User: What surface does this minibinder cover? The target is a Glyoxalase/Bleomycin resistance-like N-terminal domain-containing protein from Bacteroidota, possibly just one domain of it.

Target sequence: MTFLSLQPFVPSGTDIAKAKDFFQELGFTLTWDAGDYAGFESGECKFILQKYDDKAFAENFMISVRVTSADEFWKEVKEKGLVEKYGIRLGEPVNQPYGREVNVIDLAGVCWHFVEG

Starting binder: GVEDYTDEELDAAGEEQAERAESALRSFGVKVRSVRPEIRPSDDSGELLLVLEVDFEDEDGEERTVVVNMPASFLLSPQGRRNINQKVLNAVFR

A model of the two together, with the target as the first chain:
Amino acid sequence: MTFLSLQPFVPSGTDIAKAKDFFQELGFTLTWDAGDYAGFESGECKFILQKYDDKAFAENFMISVRVTSADEFWKEVKEKGLVEKYGIRLGEPVNQPYGREVNVIDLAGVCWHFVEG
Amino acid sequence: GVEDYTDEELDAAGEEQAERAESALRSFGVKVRSVRPEIRPSDDSGELLLVLEVDFEDEDGEERTVVVNMPASFLLSPQGRRNINQKVLNAVFR
């Protein structure tokens, strides 16, 4: 038996329409949209955005995404103006024992760990 | 688990993690003055906790202190240490 994919449900915060725009500008492709749920992909990286706002859940949700370059990802997020446009928080690249990492706190308060390699 | 480590080993791991937590906060532009670690048993269960006291200047320029704690076992893996950084970021940005 072989598993085919894994897709976590990611909370949207208070404004799912704005969250949909954000994740597209971040670099994910919106593959389907059912209103309160929307599918997102980039290669094998897949998730379902769900209309759900709960700060305690978001603060305890952890997600790690491997990227080809942490510095280029960081530069792209900055150059697209996403911090100002969406009110997200963006950390500078930091060398960690497990790789070079950029942390992003999204509109819902979920911390995404983008790690090179 | 934590019982396989000396107090000195756990204290050293806590100091290293405090430095990494400070780096994570600074990567977000937080004006951190200090992150002080302590390993101590929980009053309720006796379970060893890592306690991080974070002194920083908030966005309004006011001095703030937050205290973040978690099981000391979080120090024993890279995944646990990533979780510590996230908990510190959450506490500061609340």
């Amino acid at each position: 038996m072989t598993f085919l994919s894994l897709q976590p449900f990611v909370p949207s915060g208070t404004d799912i329409a704005k969250a949909k725009d954000f994740f597209q500008e971040l670099g994910f492709t919106l593959t389907w949209d059912a209103g309160d749920y929307a599918g997102f992909e980039s290669g094998e990286c897949k998730f379902i955005l769900q209309k759900y706002d709960d700060k305690a859940f978001a603060e305890n949700f952890m997600i790690s995404v491997r990227v080809t370059s942490a510095d280029e990802f960081w530069k792209e997020v900055k150059e697209k103006g996403l911090v100002e446009k969406y009110g997200i928080r963006l950390g500078e690249p930091v060398n960690q024992p497990y790789g070079r990492e950029v942390n992003v706190i999204d509109l819902a308060g979920v911390c995404w760990h983008f790690v090179e390699g | 688990g934590v019982e396989d480590y000396t107090d000195e080993e756990l204290d050293a791991a806590g100091e290293e993690q405090a430095e990494r937590a400070e780096s994570a906060l600074r990567s977000f532009g937080v004006k951190v003055r200090s992150v002080r670690p302590e390993i101590r048993p929980s009053d309720d269960s006796g379970e060893l906790l890592l306690v991080l006291e974070v002194d920083f200047e908030d966005e309004d320029g006011e001095e703030r202190t937050v205290v973040v704690n978690m099981p000391a076992s979080f120090l024993l893996s890279p995944q646990g240490r990533r979780n510590i950084n996230q908990k510190v970021l959450n506490a500061v940005f609340r």

Reply: It covers a patch of the target's strands, the adjoining loops and a bit of helix, mainly using its own first and third helices. Nothing here is measured in a lab: every structure and every outcome is a computer prediction.

User: The first round makes the substitution N90→S in the binder's third helix. What happens?

Reply: Predicted affinity holds about level, so the starting design stays. Serine still touches target E59 but loses asparagine's hydrogen bond to that residue's backbone. Binder K87 gains a hydrogen bond to target N60, which may compensate.

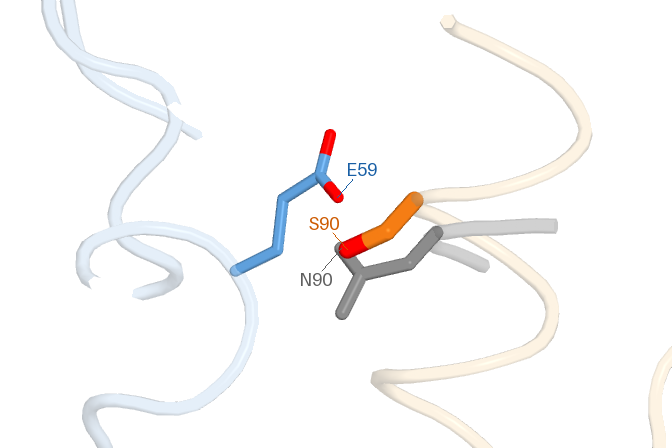
Binder N90→S beside target E59, with the old side chain gray, the new one orange and target residues blue. These views use one predicted model apiece and draw its polar contacts as dashes; the discussion ignores those that don't recur across predictions.

User: What about R20→Q, in the first helix?

Reply: Computed binding is essentially unchanged, and R20 stays. Arginine rests against target P97, whereas the shorter glutamine only grazes it. That contact seems to contribute little in this design.

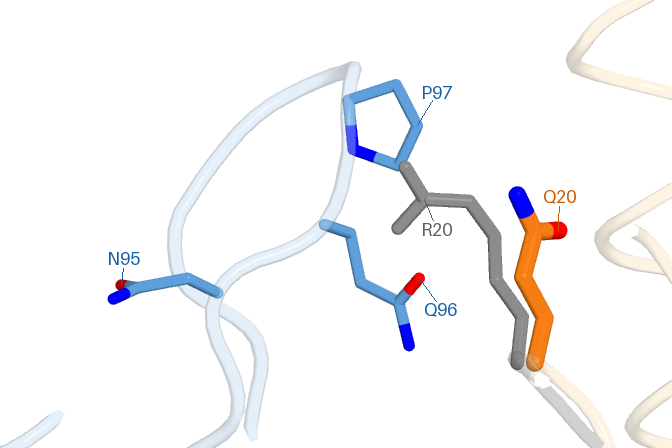
Binder R20→Q near target N95, Q96 and P97.

User: And Q86→N, in the third helix?

Reply: This is predicted to weaken binding greatly. Binder Q86 hydrogen-bonds to target H113 and the backbone of target E59 and F61, while lying against M62 and C111. With asparagine, no reliable bound arrangement emerges. It has the same amide on a side chain one carbon shorter, so it probably cannot reach those partners together.

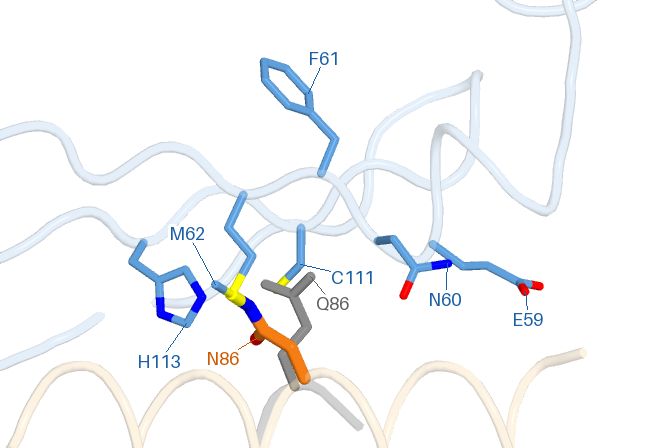
Binder Q86→N among target E59, F61, M62 and H113.

User: How does F28→Y fare, in the first helix?

Reply: Predicted affinity falls sharply. Binder F28 nestles against target R89, L90, G91, N103 and I105, while the tyrosine variant cannot be placed with confidence. The added hydroxyl may lack room or a hydrogen-bonding partner.

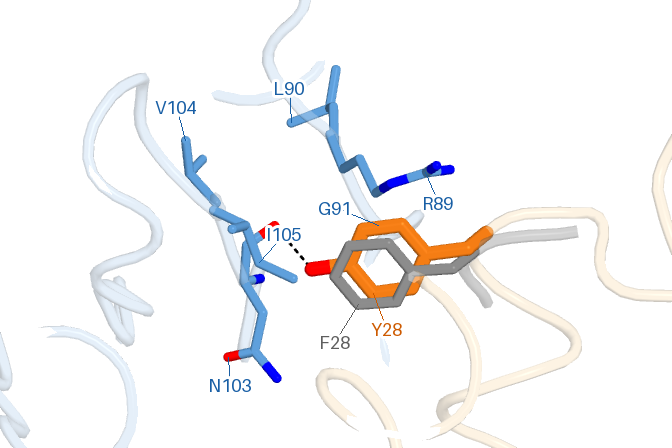
Binder F28→Y beside target R89, L90, G91, N103 and I105.

User: What does K87→D do, in the third helix?

Reply: It makes no real difference in silico and is not kept. Lysine only brushes target N60, and aspartate has no consistent contact. A position this peripheral apparently tolerates a reversal of charge.

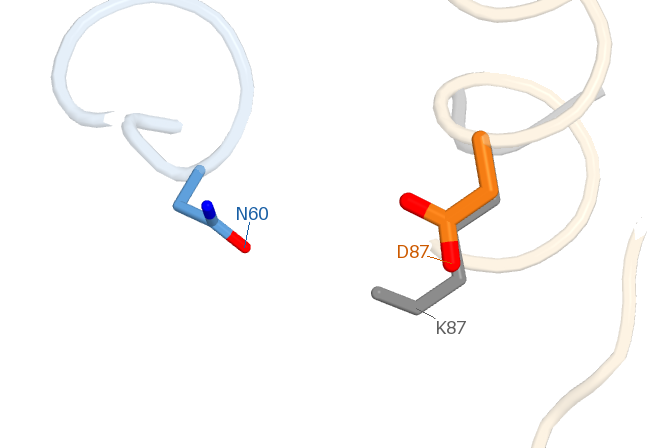
Binder K87→D near target N60.

User: And R82→F, on the same helix?

Reply: Computed binding stays about the same, so the starting design remains. Arginine hydrogen-bonds to target S64, forms a salt bridge with E101 and lies against Y98 and H113. Phenylalanine gives up the polar bonds and packs against target S64, Y98, H113 and V115, while binder R20 gains hydrogen bonds to target N95 and Q96. The gains and losses may cancel.

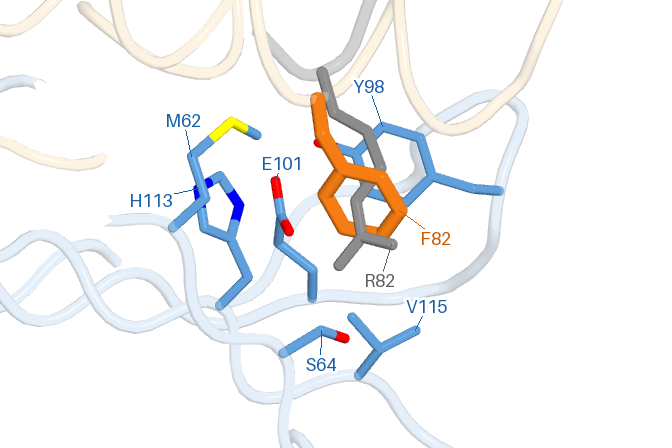
Binder R82→F among target S64, Y98, E101, H113 and V115.

User: What comes of F28→I?

Reply: It underperforms badly in silico, and how it would sit on the target is uncertain. Isoleucine is hydrophobic too, but shorter and branched, so it probably cannot replace the flat ring lying across target R89, L90 and G91.

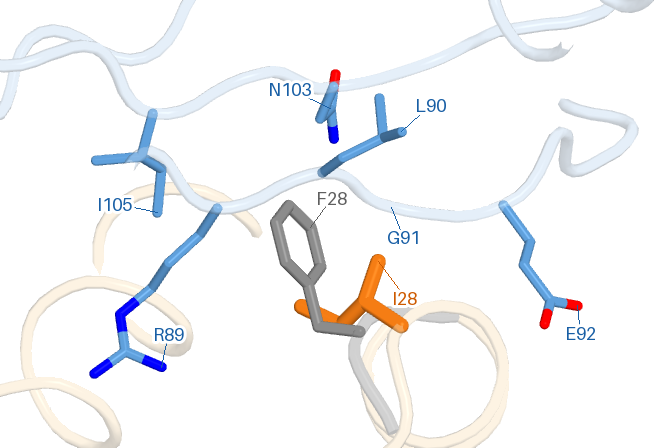
Binder F28→I, laid onto the earlier design's pose, near target R89, G91 and I105.

User: How about Q86→W?

Reply: Predicted affinity is far lower, with no dependable model of the complex. Tryptophan is likely too bulky for the space by target F61, M62 and H113, and its ring cannot both donate and accept hydrogen bonds as glutamine's amide does.

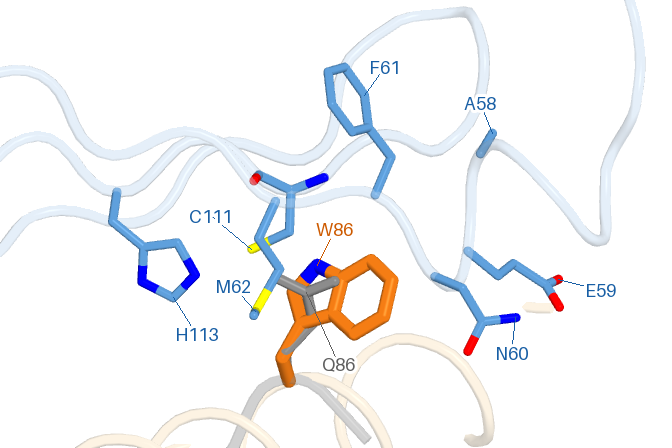
Binder Q86→W among target E59, F61, M62 and H113.

User: And Q86→V?

Reply: Computed binding goes down steeply, and the binder's placement is again unresolved. Valine is short and nonpolar, with nothing to offer target H113 or the backbone of target E59 and F61. This position appears to need both reach and polarity.

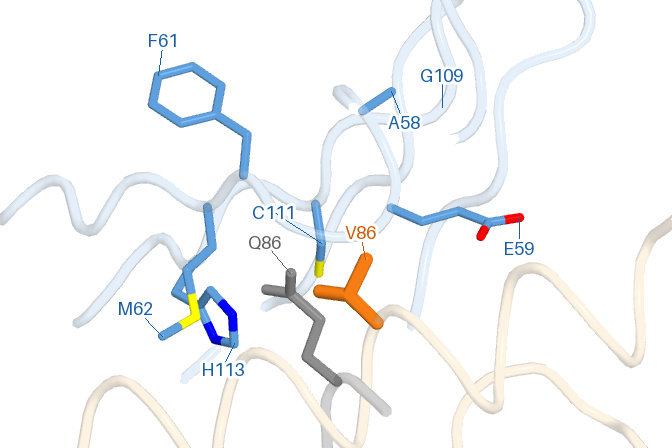
Binder Q86→V near target E59, F61, C111 and H113.

User: What is the result of R82→H?

Reply: It is predicted to strengthen binding, giving a new best design so far. Histidine loses the bonds to target S64 and E101, keeps contact with Y98 and H113, and adds M62. Binder R81 now touches target P97, and binder R20 hydrogen-bonds to target N95's backbone and, through its own backbone, to Q96. Phenylalanine also brings those R20 bonds, so the fit against M62 may be what sets histidine apart.

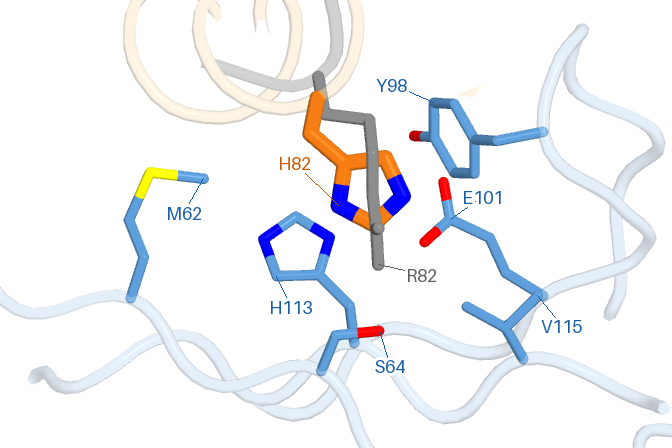
Binder R82→H among target M62, S64, Y98, E101 and H113.

User: What does R20→Q do with H82 in place?

Reply: This time predicted affinity falls, so R20 stays. Glutamine keeps the contacts with target Q96 and P97 but loses the hydrogen bond to N95's backbone, and binder R81 leaves target P97. Arginine lacks that bond in the starting design, which may explain why the same substitution is neutral there.

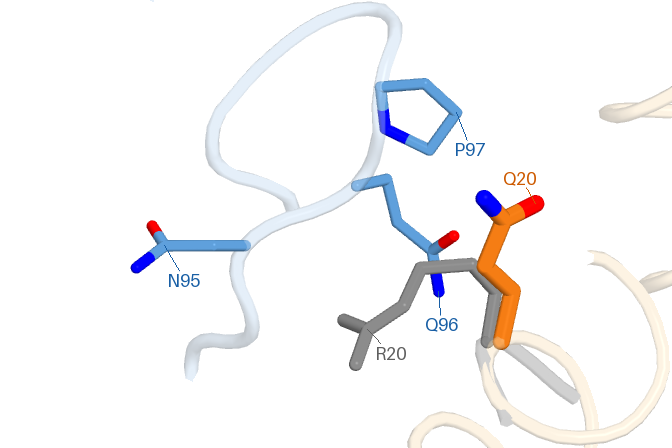
Binder R20→Q beside target N95, Q96 and P97.

User: And N90→Q?

Reply: Predicted affinity rises substantially, and Q90 joins H82 in the best design so far. Glutamine still lies against target E59, but its hydrogen bond goes to the backbone of target G109 instead of E59, plausibly thanks to its extra length. Binder P78 and R94 also gain contact with target Y98 and E59 respectively, while binder N83 loses target M62.

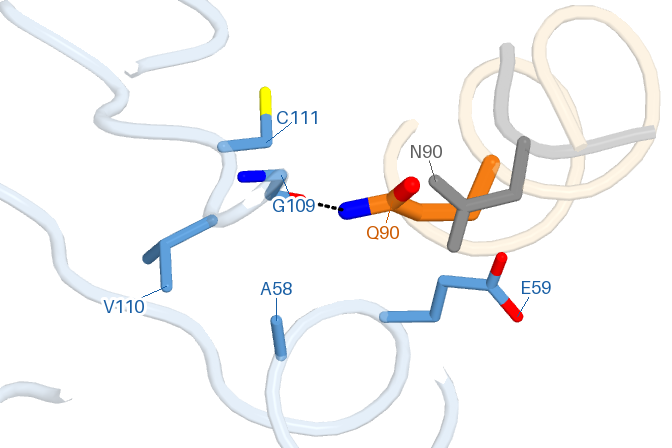
Binder N90→Q near target E59 and G109.

User: How does F28→Q do?

Reply: Computed binding goes down heavily, and no trustworthy bound structure results. A flexible, polar amide is probably a poor substitute for the broad nonpolar face that phenylalanine presents to target L90, G91 and their neighbors.

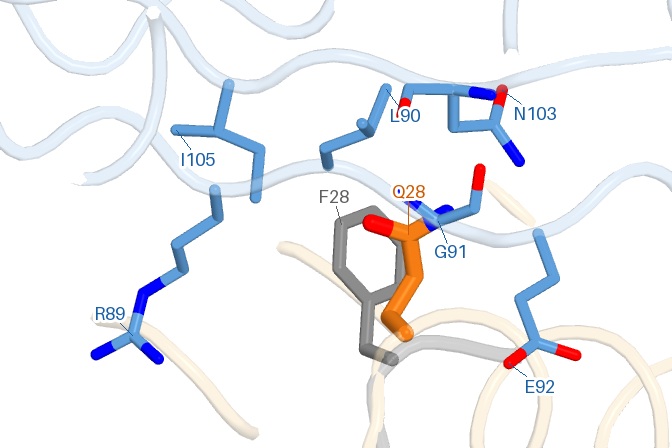
Binder F28→Q, laid onto the earlier design's pose, near target R89, L90 and G91.

User: What about H82→M?

Reply: It outperforms the best design so far in silico, and M82 is carried forward with Q90. Histidine by now has a hydrogen bond to target H113. Methionine gives that up, but keeps the packing against target M62, Y98 and H113 and adds S64, while binder N83 regains target M62. Its flexible, unbranched side chain seems to follow this surface more closely.

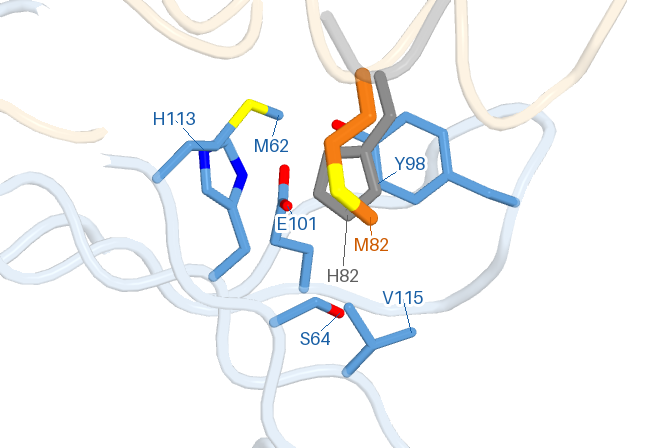
Binder H82→M among target M62, S64, Y98 and H113.

User: And M82→L?

Reply: Predicted affinity is much lower. Leucine still meets target Y98 and H113 but loses M62 and S64. It is similar to methionine in size and hydrophobicity, so its shorter, forked shape is the likely problem.

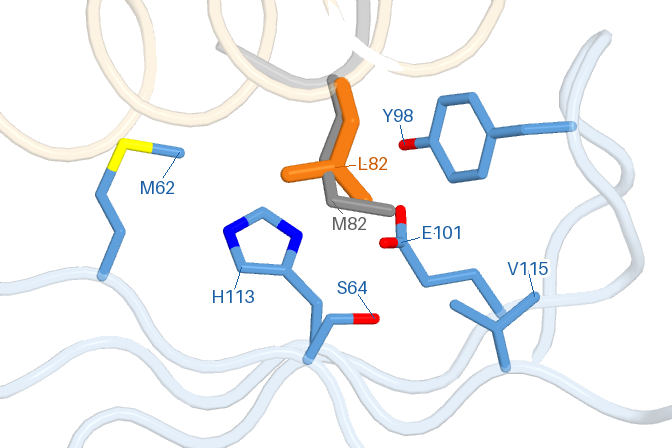
Binder M82→L near target M62, S64, Y98 and H113.

User: What follows from N85→D, in the third helix?

Reply: This is predicted to weaken binding severely. Asparagine hydrogen-bonds to target Q96 and Y98. Aspartate loses those bonds and puts a negative charge near target E101, which probably repels it. Nearby, binder R81 loses target P97 and binder M82 loses target S64.

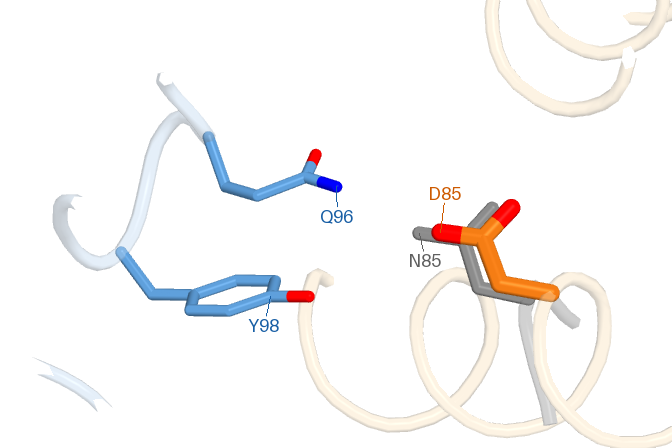
Binder N85→D beside target Q96 and Y98.

User: How does M82→G turn out?

Reply: It underperforms by a wide margin in silico. With no side chain, glycine scarcely reaches target M62, Y98 and H113, and binder R81 loses target P97. It presumably leaves a gap, and may also make the helix less stable.

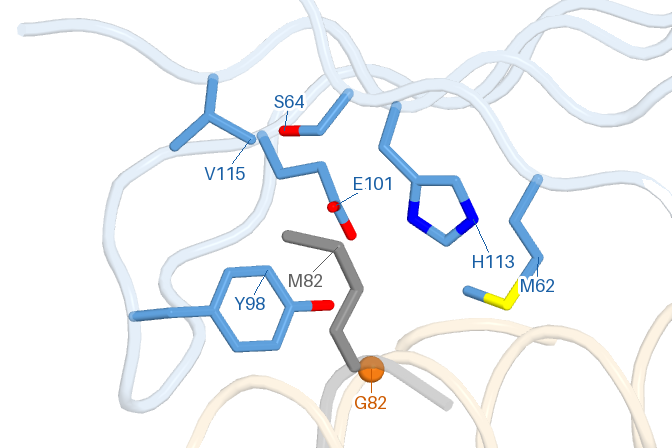
Binder M82→G near target M62, S64, Y98 and H113.

User: And S27→Y, in the first helix?

Reply: Predicted affinity falls a long way, and the model cannot confidently position the binder. Serine sits against target G91 and E92, close enough for its backbone to hydrogen-bond with that of E92. A large ring probably prevents such a close approach.

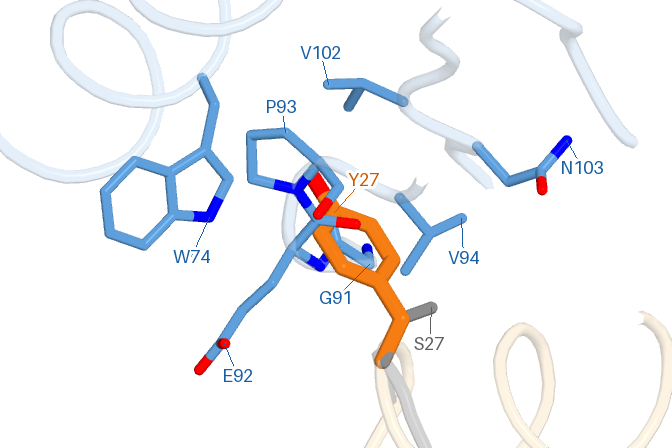
Binder S27→Y, laid onto the earlier design's pose, near target G91, E92 and V94.

User: What about N83→H, in the third helix?

Reply: Computed binding hardly moves, so N83 stays. Both side chains rest against target M62, and the ring appears to add nothing useful.

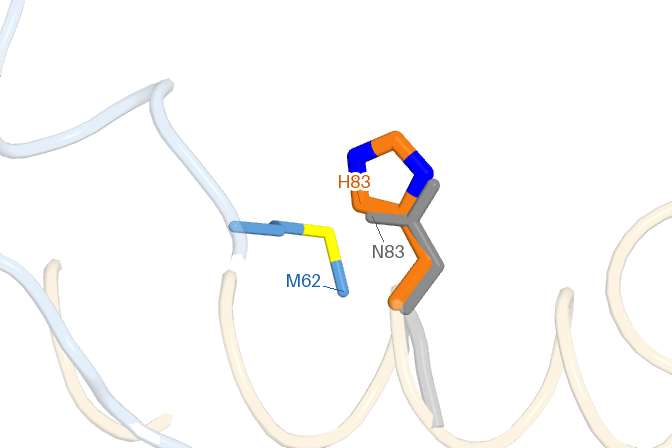
Binder N83→H beside target M62.

User: Which design is best overall?

Reply: The one carrying R82→M, reached by way of histidine, and N90→Q. Its predicted affinity is far higher than the starting design's, and its interface is modelled with confidence.

Final binder: GVEDYTDEELDAAGEEQAERAESALRSFGVKVRSVRPEIRPSDDSGELLLVLEVDFEDEDGEERTVVVNMPASFLLSPQGRMNINQKVLQAVFR

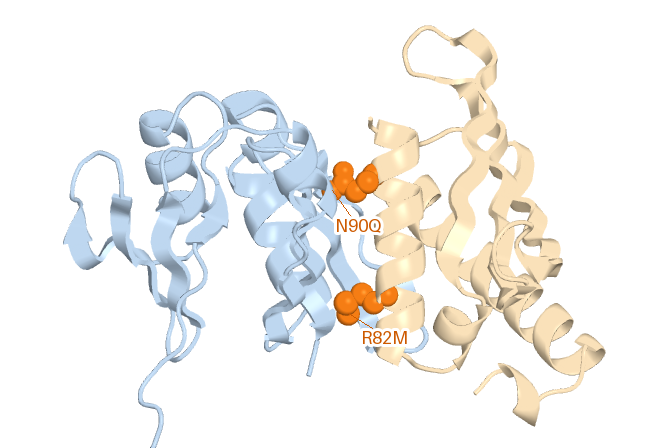
The whole final complex, with the target pale blue, the binder pale orange and the side chains that differ from the start as orange spheres.

User: So what does this target want from a binder?

Reply: On the binder's first helix, the predictions favor phenylalanine at 28, against target R89, L90, G91 and N103, and a small serine at 27, where the backbones meet. Arginine at 20 is preferred to glutamine once it can reach the backbone of target N95.

On the third helix, they favor methionine at 82, spanning target M62, S64, Y98 and H113, even over an arginine with a salt bridge. They also favor neutral amides of the appropriate length: asparagine at 85 for target Q96 and Y98, glutamine at 86 for target H113 and the backbone of E59 and F61, and glutamine at 90 for the backbone of target G109.

The predictions argue against tyrosine, isoleucine or glutamine at 28, bulk at 27, leucine or glycine at 82, negative charge at 85, and shorter or bulkier replacements at 86. Binder positions 83 and 87 look more forgiving, though each is probed with only one substitution.